Engineer: What surface of carbon monoxide dehydrogenase subunit G, from Halobacteria, does this minibinder cover?

Target: MVQYNGSMPEVTREFNIGVPVAETWDFFMTPDKMAPCVPGCESVEELEEDIFDAKIGVEVAYTSLTFDAHIEITDKDPSNFAAVEAEASPAGRMPGSATVDGDLEMAEGEDHTTEGEITIEFAIRGRLGSLGESAFKHQCDKLTDEFLANVKEELEGAKVTTE

Starting binder: NLLEKLEKEATLMFLMLLYLFLTYPESYEPDKELDEILAEIFRIQKKIDAGEASEEDIKEYERAFKRFKKRFIEVVKKIKEEEEKNN

Modelled complex:
Amino acid sequence: MVQYNGSMPEVTREFNIGVPVAETWDFFMTPDKMAPCVPGCESVEELEEDIFDAKIGVEVAYTSLTFDAHIEITDKDPSNFAAVEAEASPAGRMPGSATVDGDLEMAEGEDHTTEGEITIEFAIRGRLGSLGESAFKHQCDKLTDEFLANVKEELEGAKVTTE
Amino acid sequence: NLLEKLEKEATLMFLMLLYLFLTYPESYEPDKELDEILAEIFRIQKKIDAGEASEEDIKEYERAFKRFKKRFIEVVKKIKEEEEKNN
């Protein structure tokens, strides 16, 4: 039996990226470019339009911690908004799973920049100690900040072209 | 550079905690030693986030994280052994 462990953490972040919104959108919609920005992502496979499987993991000493994730873009309006639902579980293991619901909104900003807001809700079906719940919420905040920083770095770095 | 290392450790911490949360059986009591180390890490993390961490705080963070990883592996091994016995 799977149980929620307290309230679901939610992270909301505003961001600005120094490239036009259409470029930012294309980046978000390109799995090969997005996967390196997602911490721990080892691979992504597009099964069909807007549907992906990913493997996320790390190695700790001689132990491999691997999760299988299934991701769907459930709604989108190019350059304006997208909604994403994802579910992940430990590879070859049940009983618990984690779900992520993401909402992205964007618009063209000043000087052909991107202004956006992302909201991510995490839900874990499993058991946590009280300290573990607090640490997890904190890490959700940190993970979201790292993701956005990676995206910003990649997009703004790509803006320096050889042409 | 130290900041980049701490960011990678935060990602690793997230994944380790997620793994524990999803694999603990309902009857399993949280490991007390892991909880104590985690409390130390979290306390220092708050200083780092506030821009108030000293060089010694950073070193203590690194040592605590190393201890956390070691204990984490021991706990995961224990959980896997318990599952094999129950099947």
């Amino acid at each position: 039996m799977v149980q929620y462990n307290g309230s679901m953490p939610e992270v909301t972040r505003e961001f600005n990226i120094g490239v036009p919104v259409a470029e930012t959108w294309d980046f978000f919609m390109t799995p090969d470019k997005m996967a390196p920005c997602v911490p721990g992502c080892e691979s992504v496979e597009e099964l069909e339009e807007d549907i992906f499987d990913a493997k996320i993991g790390v190695e700790v000493a001689y132990t491999s911690l691997t999760f299988d994730a299934h991701i769907e873009i459930t709604d989108k309006d190019p350059s304006n908004f997208a909604a994403v639902e994802a579910e992940a579980s430990p590879a070859g293991r049940m009983p618990g799973s984690a779900t992520v619901d993401g909402d992205l909104e964007m618009a063209e900003g000043e000087d052909h920049t991107t202004e956006g807001e992302i909201t991510i809700e995490f839900a874990i079906r499993g058991r946590l100690g009280s300290l573990g719940e607090s640490a997890f919420k904190h890490q959700c905040d940190k993970l979201t900040d790292e993701f956005l920083a990676n995206v910003k770095e990649e997009l703004e770095g790509a803006k320096v072209t050889t042409e | 550079n130290l900041l980049e290392k701490l960011e990678k450790e935060a990602t690793l911490m997230f994944l380790m905690l997620l793994y524990l949360f999803l694999t603990y059986p309902e009857s399993y009591e949280p490991d007390k030693e892991l909880d104590e180390i985690l409390a130390e890490i979290f306390r220092i993390q708050k200083k780092i986030d506030a821009g108030e961490a000293s060089e010694e705080d950073i070193k203590e963070y690194e040592r605590a994280f190393k201890r956390f990883k070691k204990r984490f592996i021991e706990v995961v091994k224990k959980i896997k052994e318990e599952e094999e016995k129950n099947n």

Analyst: It covers a largely hydrophobic patch of strands and loops, including target Val58, Phe67 and Ile124, and a helical flank carrying Phe136, His138 and Glu146. The binder's first helix makes most of the contacts, supported by its second and third. Every statement here about structure or binding rests on computation rather than experiment.

Engineer: With the starting binder as the incumbent, what do Leu18→Asp and Lys80→Arg do together?

Analyst: They are predicted to impair binding severely. Leu18, in the first helix, rests against target Phe67 and Ile124, while Lys80, in the third, only grazes target Thr63. The mutant cannot be placed reliably. Burying a charge at position 18 is the likelier cause, though neither mutation is isolated.

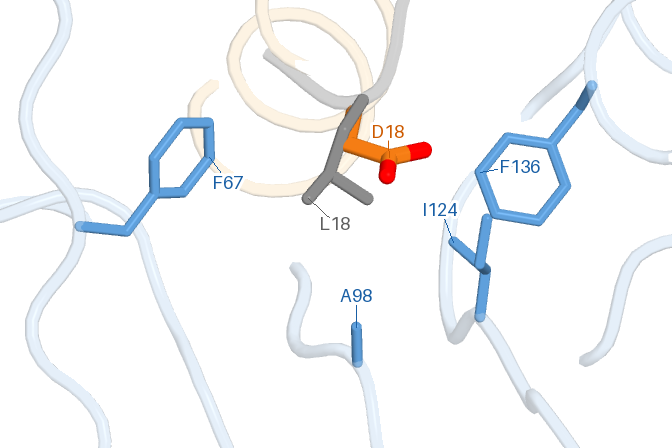
Leu18→Asp overlaid on the earlier pose near target Phe67 and Ile124, with the old side chain gray, the new one orange and target residues blue. Here and below, any dashes link polar atoms that lie close in one sampled model; a bond that most other predictions lack is treated as absent in the text.

Engineer: What about Ile73→Tyr in the third helix?

Analyst: That design underperforms in silico. Ile73 touches target Val60, and with tyrosine the binding geometry becomes uncertain. The larger ring may not fit there.

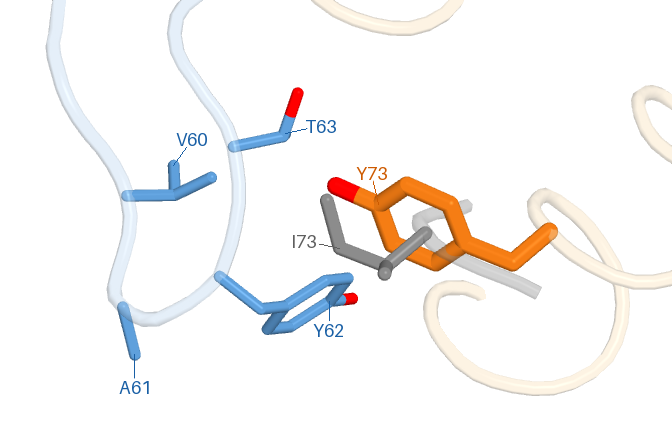
Ile73→Tyr beside target Val60, Ala61, Tyr62 and Thr63.

Engineer: And Phe14→Tyr in the first helix?

Analyst: It is predicted to impair binding. Phe14 nestles among target Phe136, Gln139 and Leu143, whereas the mutant has no dependable placement. Perhaps this pocket lacks room or a partner for the hydroxyl.

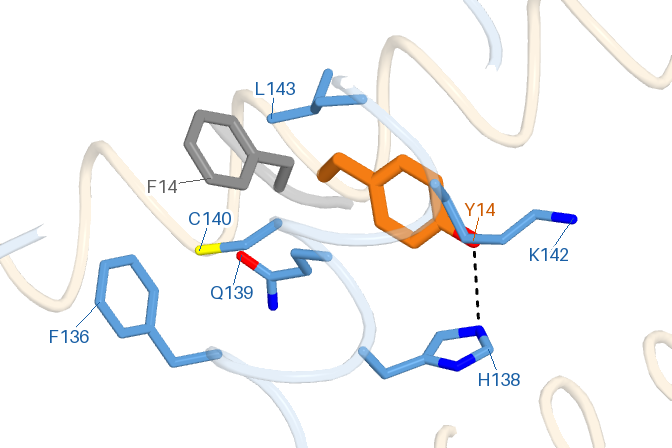
Phe14→Tyr among target Phe136, Gln139 and Leu143.

Engineer: How do Leu12→Glu and Leu15→Phe fare, in the same helix?

Analyst: This design outperforms the incumbent by a wide margin in silico and replaces it. Position 12 shifts from target Val58 to Val60. Phe15 keeps leucine's contacts with target Ile56 and Val58 and adds Gly40, Gly57 and Phe67. Fuller packing plausibly helps, but the credit belongs to the pair. Meanwhile, binder Thr11 loses its hydrogen bond to target Glu146, and binder Glu7 comes close to that same acid.

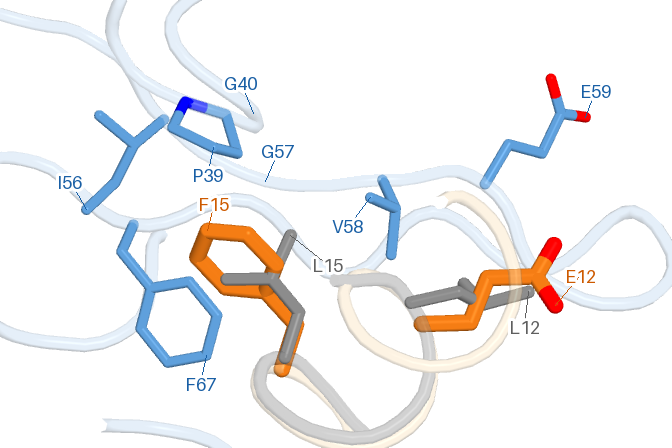
Leu12→Glu and Leu15→Phe with target Gly40, Ile56, Val58 and Phe67.

Engineer: What does Glu7→Lys do on that background?

Analyst: It is predicted to improve binding and is carried forward. Both side chains reach from the first helix to target Glu146, so the gain probably comes from removing repulsion between negative charges. No salt bridge is evident.

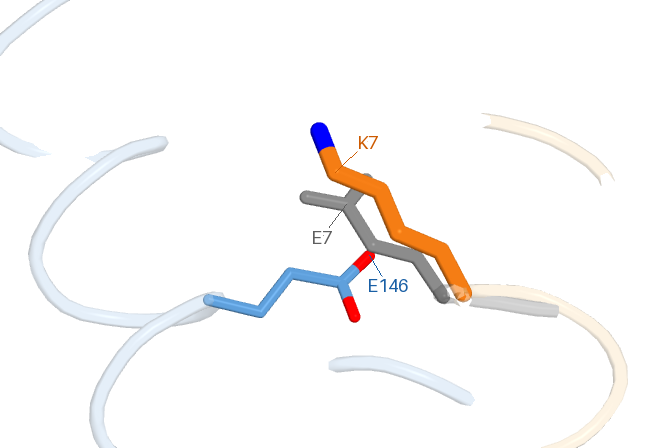
Glu7→Lys beside target Glu146.

Engineer: And nearby Glu9→Arg?

Analyst: It outperforms in silico, giving a new incumbent. Neither residue touches the target consistently. Elsewhere, binder Phe21 gains target Met8, while binder Glu12, Met16 and Phe42 lose some packing. These contacts don't explain the gain.

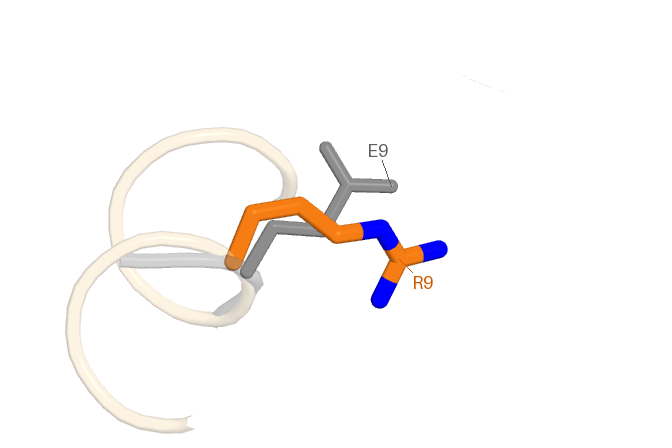
Glu9→Arg, with no target residue close enough to draw.

Engineer: What happens with Leu38→Asp in the second helix?

Analyst: The design underperforms in silico. Leu38 lies against target Leu131 and Ala135. Aspartate keeps Ala135 and hydrogen-bonds to target His138 and Gln139, but gives up Leu131. Those bonds apparently don't repay the lost hydrophobic contact and the cost of stripping water from a charge.

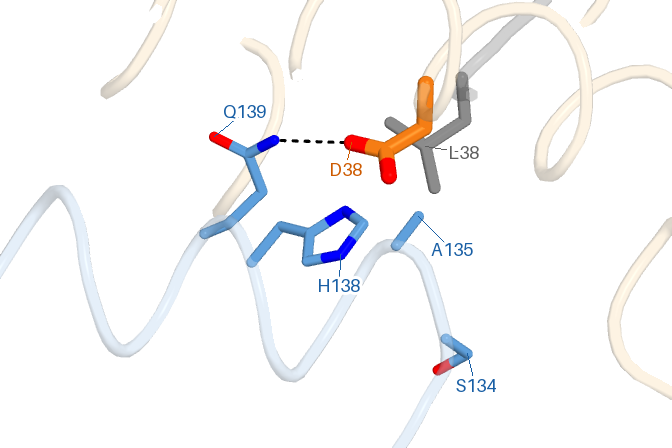
Leu38→Asp near target Ala135, His138 and Gln139, with the old binder overlaid on the new pose.

Engineer: How about Phe21→His, late in the first helix?

Analyst: That mutation is predicted to impair binding. Histidine retains target Ile124, Leu128 and Phe136 but loses phenylalanine's reach to Met8, Gly126, Arg127 and Glu133. A smaller, more polar ring seems to fill this site less well.

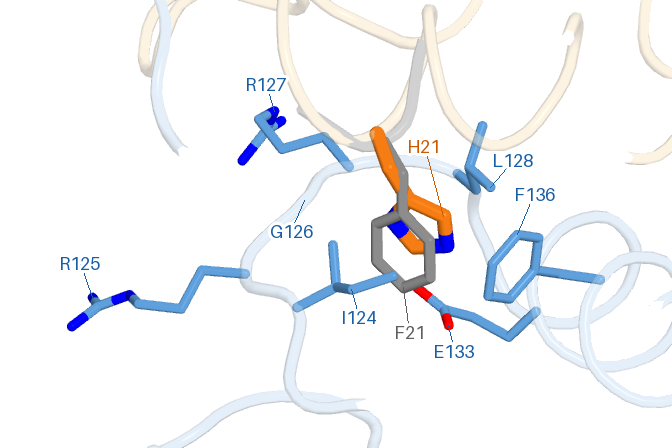
Phe21→His among target Ile124, Arg127, Leu128 and Phe136.

Engineer: And Phe42→Leu in the second helix?

Analyst: Predicted binding is essentially unchanged, so the incumbent stays. Leucine keeps target Ala135 and trades His138 for Leu131, suggesting that either hydrophobic side chain can serve.

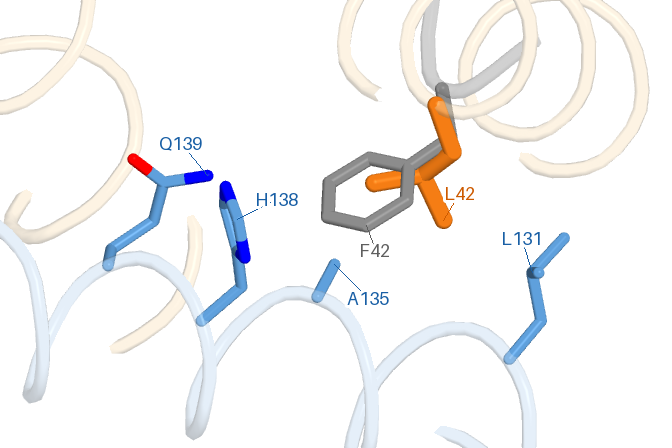
Phe42→Leu near target Leu131, Ala135 and His138.

Engineer: What does Phe14→Ser do?

Analyst: It underperforms badly in silico. In the incumbent, Phe14 meets target Phe122, Phe136, Gln139, Cys140 and Leu143. Serine hydrogen-bonds to Gln139 and still touches Leu143 but loses the rest, probably leaving a cavity. Together with the tyrosine result, this suggests a pocket suited to a large, wholly nonpolar side chain.

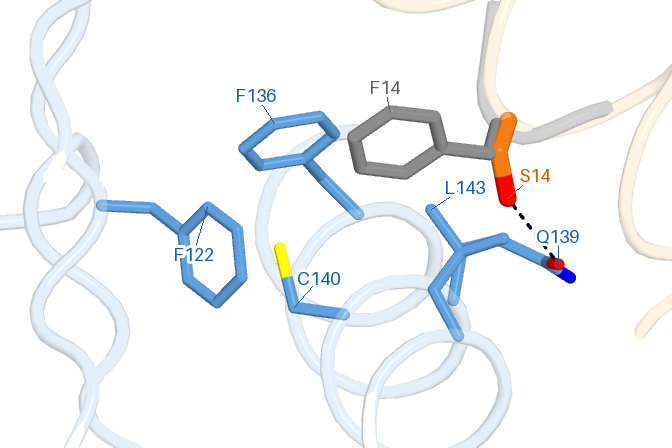
Phe14→Ser among target Phe122, Phe136, Gln139, Cys140 and Leu143.

Engineer: And Phe21→Tyr?

Analyst: It roughly ties with the incumbent in silico and is not adopted. Tyrosine preserves the ring's contacts apart from target Met8. Unlike position 14, this site seems to accommodate a hydroxyl, perhaps because it borders polar target residues.

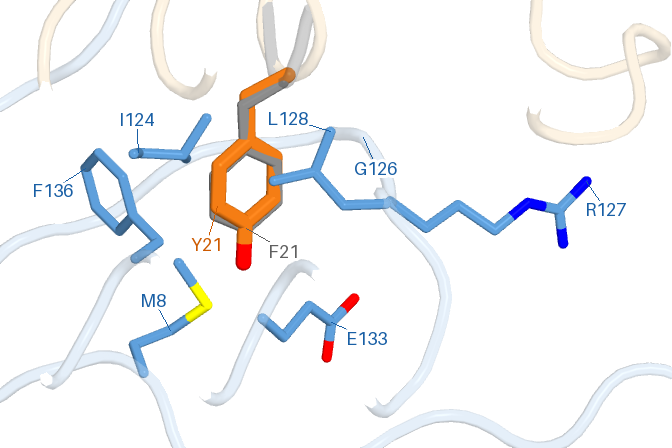
Phe21→Tyr with target Met8, Ile124, Leu128 and Glu133.

Engineer: What comes of Tyr19→Lys in the first helix?

Analyst: It is predicted to impair binding greatly. Tyr19 lies across target Leu65, Phe67 and Pro90, and no trustworthy arrangement emerges with lysine. A flexible, charged chain is presumably a poor substitute on that nonpolar surface.

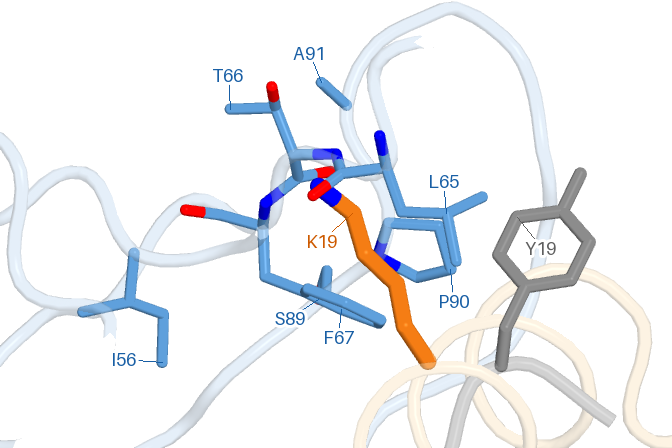
Tyr19→Lys overlaid on the earlier pose near target Leu65, Phe67 and Pro90.

Engineer: How about Leu38→Gly with Asp49→Asn, both in the second helix?

Analyst: In silico, the pair underperforms heavily. In the incumbent, Leu38 covers target Leu131 and Ala135, while Asp49 hydrogen-bonds to target His138 and forms a salt bridge with Lys142. The mutant's contacts are too uncertain to read. Glycine removes packing and can loosen a helix, and asparagine removes the charge, so either could contribute.

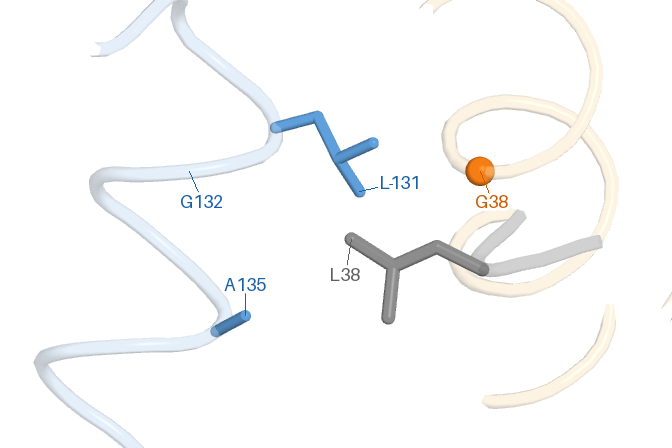
Leu38→Gly beside target Leu131, Gly132 and Ala135.

Engineer: And Lys7→Ser with Met13→Phe, in the first helix?

Analyst: Together they are predicted to impair binding. Ser7 hydrogen-bonds to target Glu146 where lysine leans against it, and Phe13 adds target Ala135 to methionine's Gln139 contact. However, binder Leu38 loses target Leu131 and Ala135. The ring may displace that leucine, or the missing positive charge may matter.

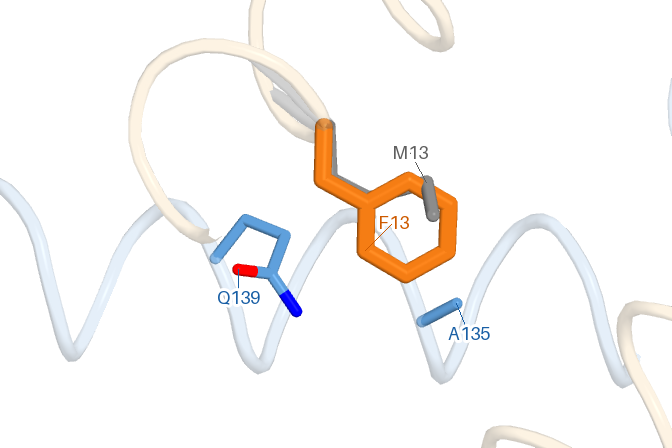
Met13→Phe near target Ala135 and Gln139.

Engineer: What about Leu18→Phe?

Analyst: It makes little difference to predicted binding, and leucine stays. The incumbent's Leu18 touches target Phe67 and Phe136, and the ring adds Ala88, Ala98, Phe122 and Ile124. There appears to be room, but extra contacts need not bring a gain.

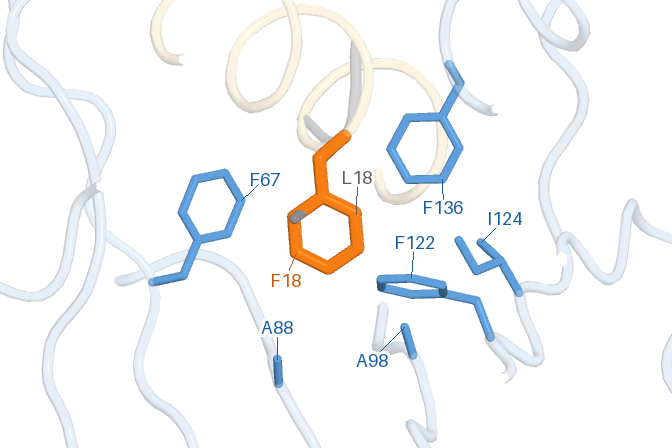
Leu18→Phe among target Phe67, Ala88, Phe122 and Phe136.

Engineer: How do Phe15→Leu and Tyr19→Ile fare together?

Analyst: This design underperforms the incumbent in silico. Leu15 keeps the strand contacts but loses target Gly40, while Ile19 keeps target Phe67 and Pro90 and exchanges Leu65 for Met94. Rings may cover this surface better, though the two effects can't be separated.

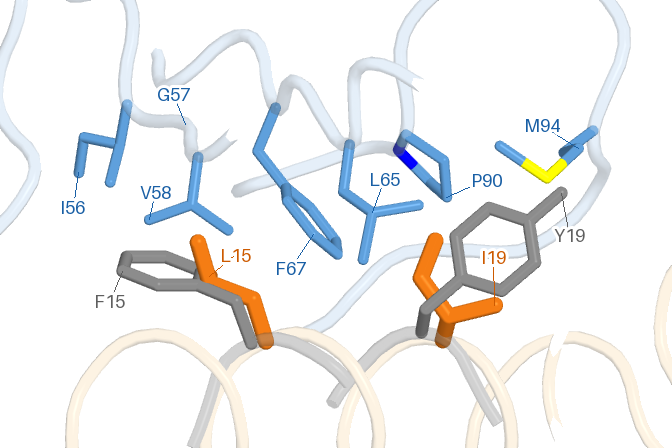
Phe15→Leu and Tyr19→Ile with target Val58, Leu65, Phe67 and Met94.

Engineer: Which design comes out best overall?

Analyst: The one carrying Glu7→Lys, Glu9→Arg, Leu12→Glu and Leu15→Phe. It far outperforms the start in silico, and its interface is predicted with confidence.

Final binder: NLLEKLKKRATEMFFMLLYLFLTYPESYEPDKELDEILAEIFRIQKKIDAGEASEEDIKEYERAFKRFKKRFIEVVKKIKEEEEKNN

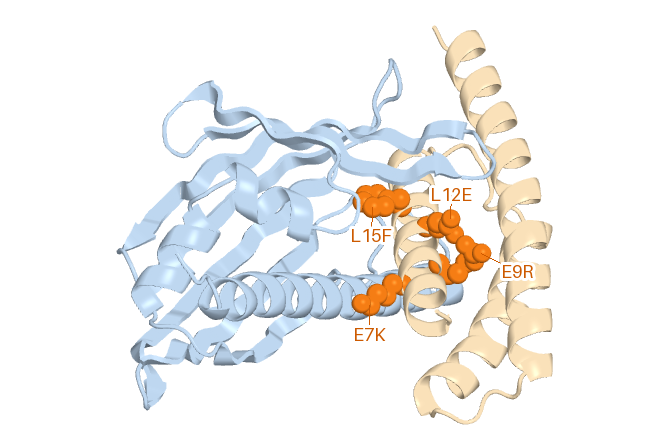
The whole final complex, with the target pale blue, the binder pale orange and the side chains that differ from the start as orange spheres.

Engineer: So what does this target want from a binder?

Analyst: The predictions favor a first helix with a broad hydrophobic face. Binder Phe14 fills the pocket by target Phe136, Phe15 and Tyr19 cover the strands around target Phe67, and position 18 takes leucine or phenylalanine. Position 21 takes phenylalanine or tyrosine against the target loop bearing Leu128. The support for Phe15 comes jointly with Glu12, and binder Arg9 is favored for unclear reasons.

At the edges, they favor lysine over glutamate at binder position 7, facing target Glu146, along with leucine at 38, phenylalanine or leucine at 42 and isoleucine over tyrosine at 73. Keeping binder Asp49 opposite target Lys142 looks prudent. They argue against charges at binder positions 18, 19 and 38, serine or tyrosine at 14, histidine at 21, and trading hydrophobic packing for hydrogen bonds.